# Side-chain substitutions in a minibinder against a DUF3617 protein

The target is a DUF3617 domain-containing protein from an unclassified Novosphingobium.

Target sequence: MASVLVVGAKAQVPQPSAFAFKPGLWSVTRSMRAGPEGNARGGAEEVCFDAATLVHDPAAPIRIRPPKADSSAPQCVITDLKVAGGTASYSTLCKGPMGRIRGLWSGTHEAGRFAMTGRMKAMFMNLNATYSGRWLGACKP

Starting binder sequence: MSGEEAERILRRLYRAVERLIEDPSFLEDVRRERLSLPRPSPLSDGYYVIYYFAKQGVDARGILAAVRRAIREARERARRERRRRRR

Co-folded model of the target and the binder:
Amino acid sequence: MASVLVVGAKAQVPQPSAFAFKPGLWSVTRSMRAGPEGNARGGAEEVCFDAATLVHDPAAPIRIRPPKADSSAPQCVITDLKVAGGTASYSTLCKGPMGRIRGLWSGTHEAGRFAMTGRMKAMFMNLNATYSGRWLGACKP
Amino acid sequence: MSGEEAERILRRLYRAVERLIEDPSFLEDVRRERLSLPRPSPLSDGYYVIYYFAKQGVDARGILAAVRRAIREARERARRERRRRRR
């Protein structure tokens, strides 16, 4: 049946059970540097990934988010998400006033933590980045 | 774009990053300079890349090293392009 091809395509999409992130409040940390010479710099923030969010998008915690929404921020898409056991990888393409920023991300995940590393290219710059998270408990009221 | 053109653009970006290293408040001037240029263009795109990543805290000395490396590559390309031209 033609439905088999549709099922096959859905089977290649990440399965909800492949990500078992705890719902709740997470500490999410980012860092970024240009090549081997720069110091890595970044910060942490608290993000609530509630149960409804994780039902809708089980991979939400590991998707790199833009640092802040503003009119000059590039628009980014994540493609080619792959999950294998406790690992995951994906590509990013961000388009903005400067052209394209391409990224390759990979890392590990568990119920209460994740750690992603990325390599990004934007014009003359090669950037190394990290994006990690740690479950803290219940979201605040 | 030729190696010579690329080198000229990159040298302007290099000077901007040097100034940013000397005076971090120059970051706003980088944004303003970029907005005064025709868009899109390689120069305006370069200013934006410097601004965008420096604003996110990427160390400007690392940015400078990346620009310097690109300048060396552009010079090598320009030399090869001159050698391949026939008279």

Every structure and binding outcome here is a prediction from a modelled interface, not a measurement.

## 1. Candidate L10V and V67F

Given L10V and V67F, predicted binding to the target drops sharply. In the starting binder, our first template, Val67 on helix 4 rests against target Phe124, which Leu10 on helix 1 only grazes. The candidate cannot be placed reliably on the target, so crowding by the new ring is only a guess.

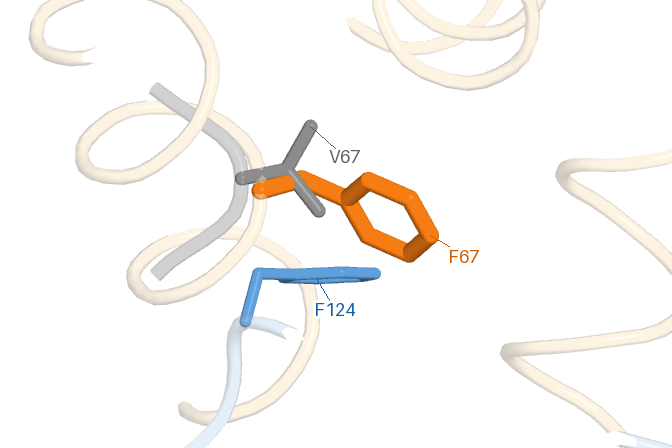
V67F beside target Phe124, with the old side chain gray, the new one orange and the target blue. In every panel, a dashed line is a polar contact in that particular model; the text counts only contacts that most of the models share.

## 2. Candidate F53I and A65G

Relative to the template, F53I with A65G is predicted to be detrimental to binding. Binder Phe53, on helix 3, covers a hydrophobic patch on the target's strands: Met32, Ile101, Ala122, Met125 and Leu127. Isoleucine no longer reaches Ile101 or Ala122, and contacts gained elsewhere do not compensate. Poorer coverage is a plausible cause, although binder Gly65 also loses a faint contact with target Glu37 and could loosen helix 4.

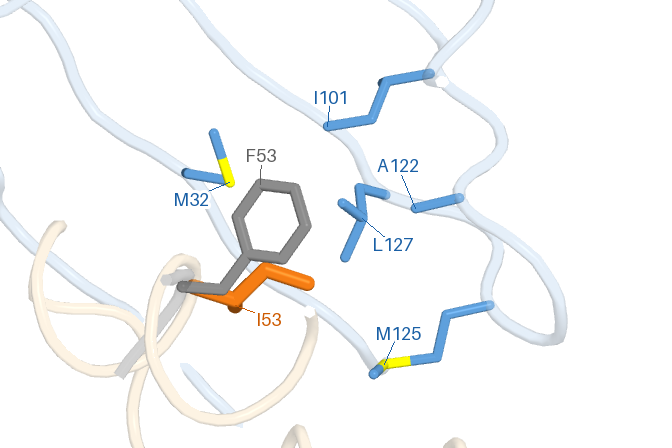
F53I among target Met32, Ile101, Ala122, Met125 and Leu127.

## 3. Candidate G46V and Y48L

According to the structural model, G46V with Y48L greatly decreases binding. In the template, Tyr48 hydrogen-bonds to the backbone of target Ser72 and lies against Pro97 and Met98, while binder Gly46 skims target Met123 and Phe124. No dependable complex emerges. Leucine cannot make that hydrogen bond, and valine may not fit where glycine sat, but these effects cannot be separated.

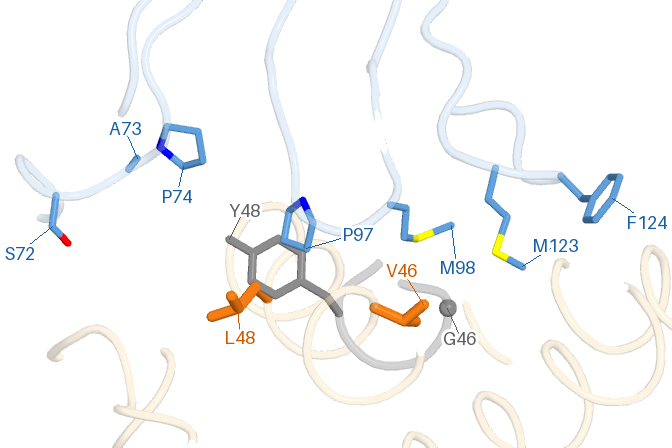
Y48L and G46V with target residues including Ser72, Pro97, Met98 and Phe124.

## 4. Candidate D45N and V49F

The variant with D45N and V49F, assessed against the target, shows a predicted loss in affinity. Binder Asn45 keeps the aspartate's contacts with target Met98 and Met123. At binder position 49, phenylalanine gives up target Met123 and reaches Ala122 and Leu127, while binder Phe53 loses Ala122. The neighbouring rings may be competing for one surface.

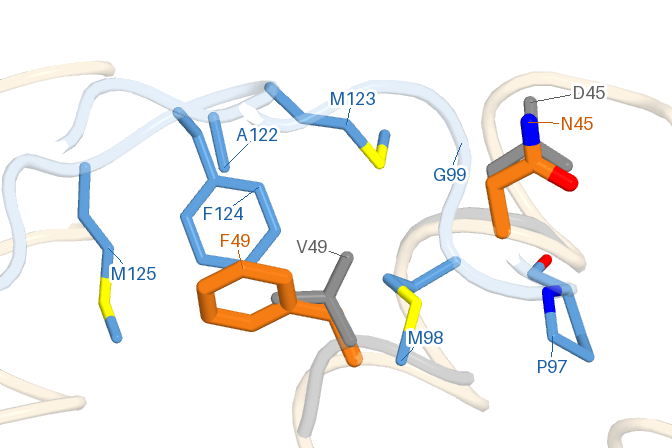
V49F and D45N with target residues including Met98, Ala122, Met123 and Phe124.

## 5. Candidate I63F

In the I63F variant, predicted recognition of the target is far poorer than in the template. This helix 4 position touches target Met125 both before and after, but binder Tyr48 loses contact with target Pro97. The bulkier ring may shift how the binder sits, though so small a contact change hardly explains so large a loss.

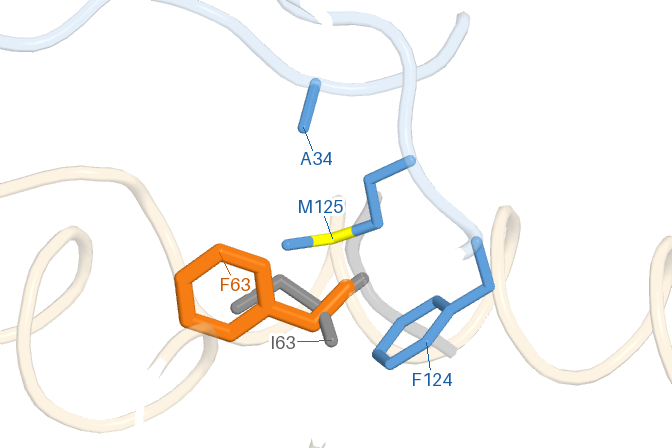
I63F near target Ala34, Phe124 and Met125.

## 6. Candidate R34K

After R34K, the binder is expected to show about the same affinity as the template. Binder Arg34, on helix 2, only brushes target Pro97. Lysine keeps the positive charge and makes no lasting contact, which suggests that the touch contributes little. The template keeps arginine.

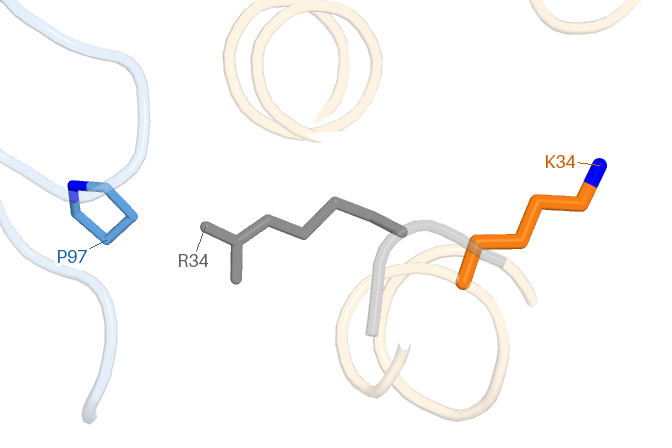
R34K near target Pro97.

## 7. Candidate I50L and D59Q

With I50L and D59Q, modelled binding falls steeply. In the template, Ile50 lies at the edge of target Phe124, and the binder's loop residue Asp59 meets target Gly38. Both substitutions look mild, yet the model finds no convincing bound arrangement. The contacts do not explain why.

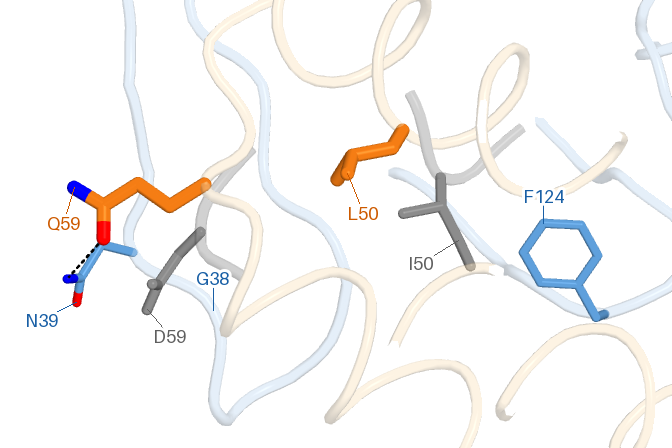
D59Q and I50L with target Gly38, Asn39 and Phe124.

## 8. Candidate R61K

R61K is predicted to be roughly neutral for binding relative to the template. Binder Arg61, on helix 4, has a marginal contact with target Glu37 that lysine does not maintain. A charge-preserving swap at the rim apparently costs little, and the template stays unchanged.

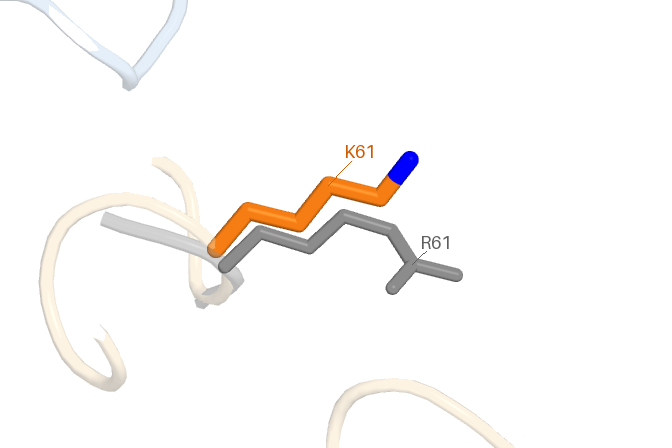
R61K, with no target residue close enough to be drawn.

## 9. Candidate R34V and Y48Q

According to the model, R34V with Y48Q leaves binding essentially unaffected. Binder Val34 has no steady partner. Binder Gln48 stays against target Pro97 and Met98 and hydrogen-bonds to the Pro97 backbone in place of Ser72, while binder Asp45 loses target Met98. One backbone bond may stand in for the other, so the ring at 48 seems dispensable. Neither substitution is carried forward.

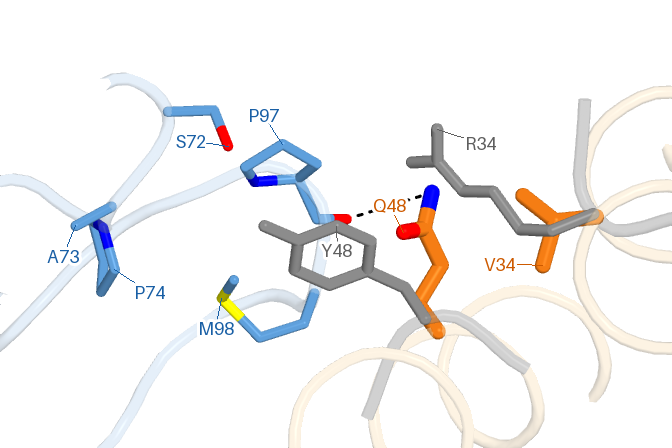
Y48Q and R34V with target residues including Ser72, Pro97 and Met98.

## 10. Candidate L13A and A65L

Evaluated against the target, the variant with L13A and A65L gives a large computed loss in affinity. In the template, Leu13 presses on target Phe124, and binder Ala65 just reaches target Glu37. The candidate has no trustworthy placement. Alanine could leave a gap beside Phe124, but the added bulk at 65 may also matter.

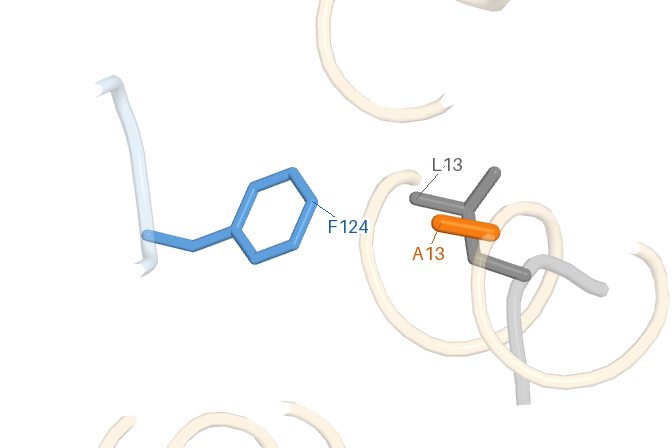
L13A beside target Phe124.

## 11. Candidate L10Y and E76R

In the variant with L10Y and E76R, predicted recognition of the target is improved over the template. Binder Tyr10 settles against target Phe124, which leucine only grazed, although binder Asp45 slips away from target Met123. Binder position 76 has no steady target contact before or after. Aromatic packing is the likelier explanation, but an indirect effect of the charge reversal cannot be excluded. Both substitutions enter the template.

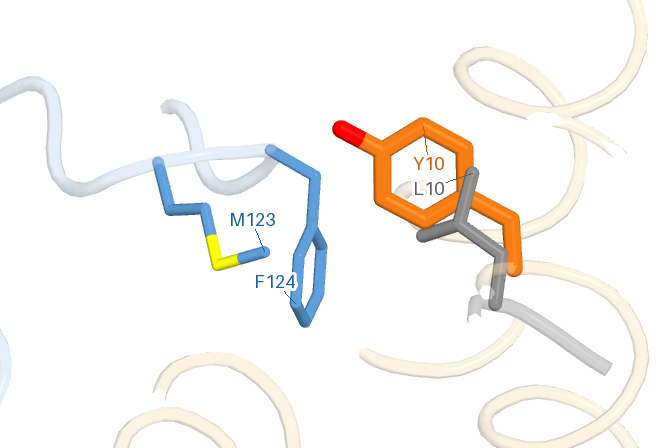
L10Y beside target Met123 and Phe124.

## 12. Candidate L13F and I50F

After L13F and I50F, the binder is expected to show a large loss in affinity relative to the new template. Binder Leu13 and Ile50 both already touch target Phe124, and with rings in their place no reliable complex is found. The space around Phe124, which now includes binder Tyr10, may be overfilled.

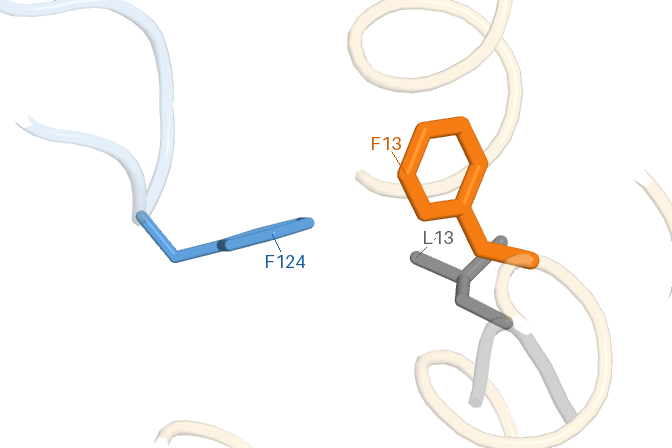
L13F beside target Phe124.

## 13. Candidate V49A and F53M

Given V49A and F53M, predicted binding drops heavily. Binder Ala49 loses target Met123 and Met125, and binder Met53 loses target Met32, Ile101 and Ala122. New contacts appear, including a hydrogen bond from binder Tyr52 to target Asp70, but they seem a poor trade for thinning the hydrophobic centre. Each substitution's share is unknown.

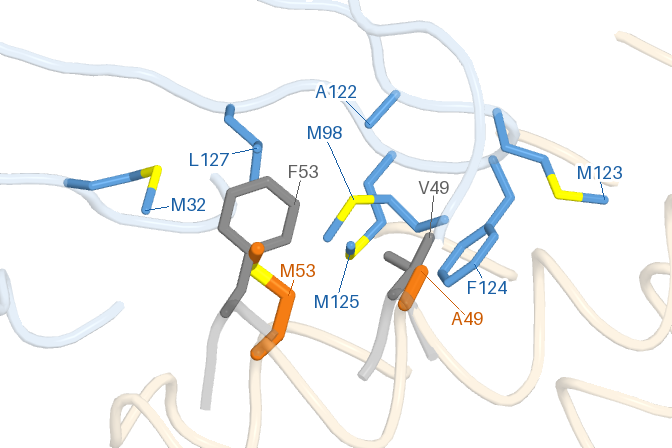
F53M and V49A with target residues including Met32, Met98, Met123 and Met125.

## 14. Candidate D45Q

Relative to the template, D45Q is predicted to be beneficial for binding. Binder Asp45, on helix 3, only skirts target Pro97, Met98 and Met123. Glutamine hydrogen-bonds to the Met98 backbone and fits against Met98, Gly99 and Met123. It is longer, uncharged and able to donate a hydrogen bond, which probably suits this largely nonpolar surface with exposed backbone. Binder Tyr48 loses its bond to target Ser72, evidently an affordable loss. Gln45 joins the template.

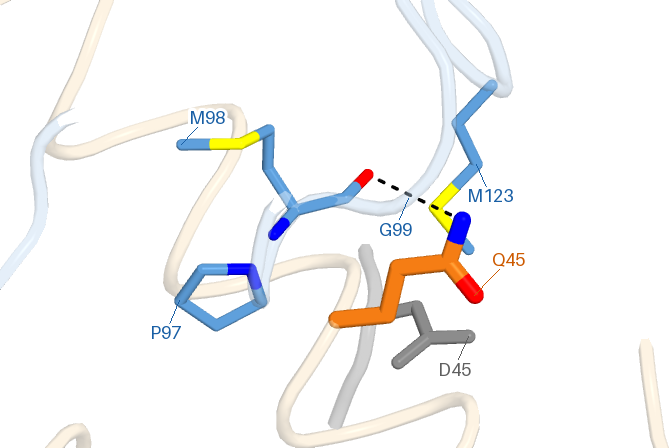
D45Q with target Pro97, Met98, Gly99 and Met123.

## 15. Candidate Q45S and V49A

According to the structural model, Q45S with V49A decreases binding. Binder Ser45 finds a backbone hydrogen bond to target Pro97 in place of Met98, but loses Gly99 and Met123. Binder Ala49 scarcely reaches the target methionines that valine touched, and binder Tyr52 and Gln56 lose target Ile101 and Met32, respectively. A replacement hydrogen bond apparently cannot make up for the lost packing.

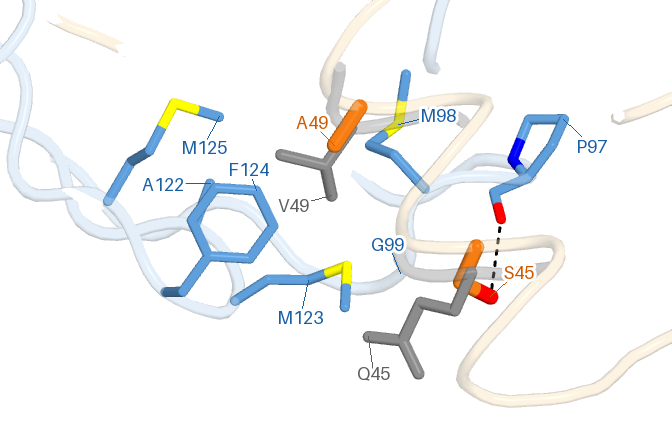
Q45S and V49A with target residues including Pro97, Met98, Met123 and Met125.

## 16. Candidate V49A and I63G

The variant with V49A and I63G, assessed against the target, shows a severe predicted loss in affinity. Binder Val49 and Ile63 both contact target Met125 in the template, and the candidate has no credible bound position. Trimming both probably strips cover from that methionine, and glycine may also destabilise helix 4.

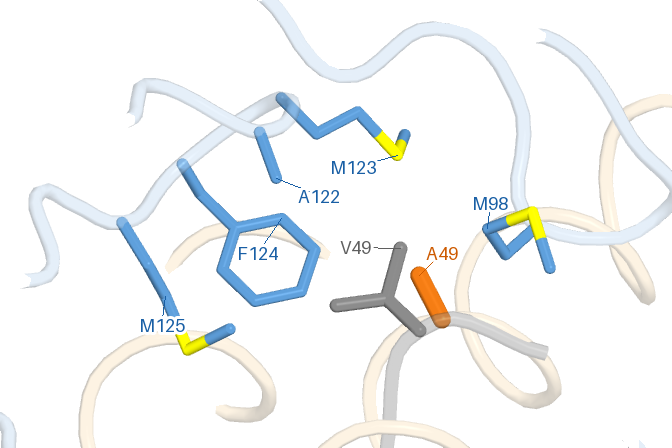
V49A with target Met98, Ala122, Met123, Phe124 and Met125.

## 17. Candidate I63R

In the I63R variant, modelled recognition is much poorer than in the template. Binder Ile63 offers target Met125 a compact nonpolar partner, whereas arginine is long and charged. That mismatch is a reasonable inference, though there is no dependable complex to inspect.

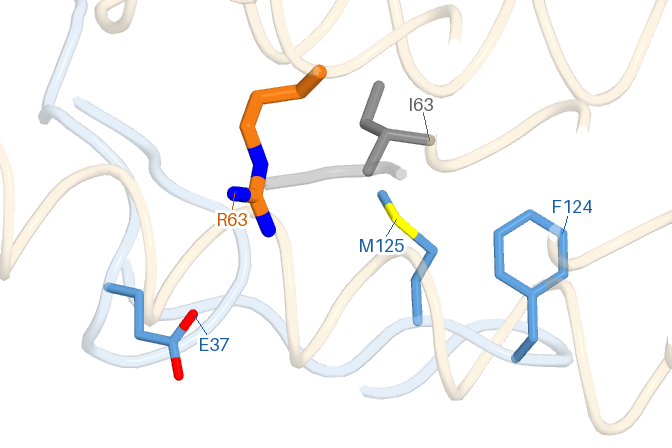
I63R, laid onto the template's pose, near target Glu37, Phe124 and Met125.

## 18. Candidate D59I and V67L

After D59I and V67L, the binder is expected to have far lower affinity than the template. Binder Asp59 lightly touches target Asn39 and Arg41, whereas Ile59 meets target Met125. Binder Leu67 keeps valine's contact with target Phe124. Despite some gains elsewhere, binder Gln45 loses its hydrogen bond to target Met98, and both it and binder Val49 lose target Met123. Either substitution might shift the binder enough to disturb these helix 3 contacts.

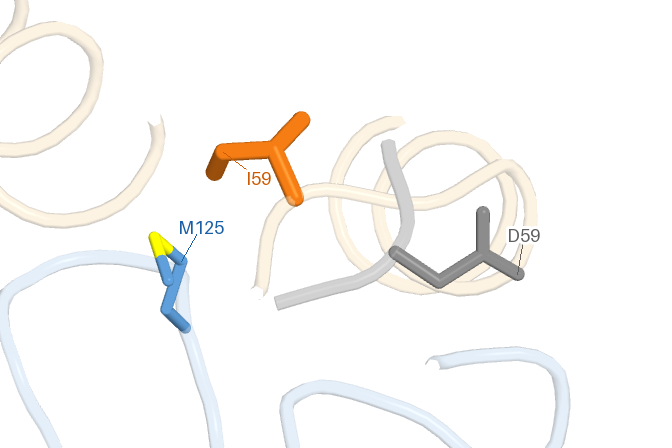
D59I beside target Met125, with the old binder laid onto the new pose.

## The final design

The best design is candidate 14, which carries L10Y, E76R and D45Q and is predicted to bind far better than the starting binder.

Final binder sequence: MSGEEAERIYRRLYRAVERLIEDPSFLEDVRRERLSLPRPSPLSQGYYVIYYFAKQGVDARGILAAVRRAIREARRRARRERRRRRR

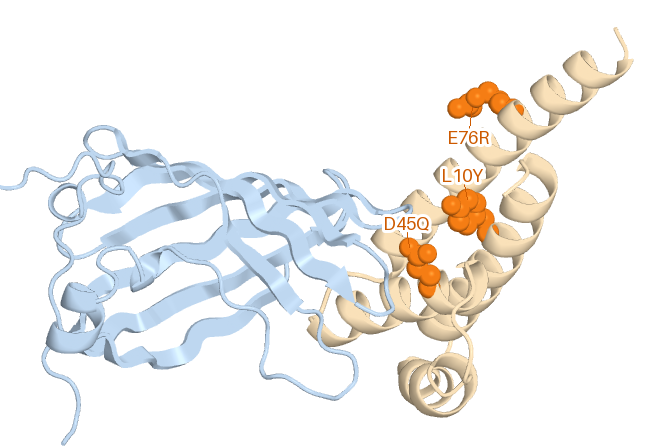
The whole final complex, with the target pale blue, the binder pale orange and the side chains changed by L10Y, D45Q and E76R as orange spheres.

## What this target wants from a binder

The predictions favor a closely fitted hydrophobic face. On the target's strands, binder Phe53 spans Met32, Ile101, Ala122, Met125 and Leu127, flanked by binder Tyr52, Gln56 and Val58. Binder Val49 bridges target Met98 and the stretch from Met123 to Met125. A ring at 53 and a modest branched side chain at 49 fare best, although their replacements always come with a second substitution. The evidence for a medium aliphatic residue at binder position 63 is more direct, since phenylalanine and arginine each cause a large predicted loss alone.

Target Phe124 is surrounded by binder Tyr10, Leu13, Val49, Ile50 and Val67. Here the predictions favor tyrosine at 10, seen only alongside Arg76, with the aliphatic residues left as they are. Beside the target's Pro97 to Gly99 loop, they favor glutamine at binder position 45, long enough both to pack and to hydrogen-bond to the backbone. Binder position 48 appears to accept tyrosine or glutamine, and peripheral positions 34 and 61 tolerate lysine.

The predictions argue against shrinking the central hydrophobic side chains, adding bulk where they already fit, or placing a charge at binder position 63 next to target Met125. They also caution against valuing new contacts for their own sake, because several candidates gain some while disturbing the established fit.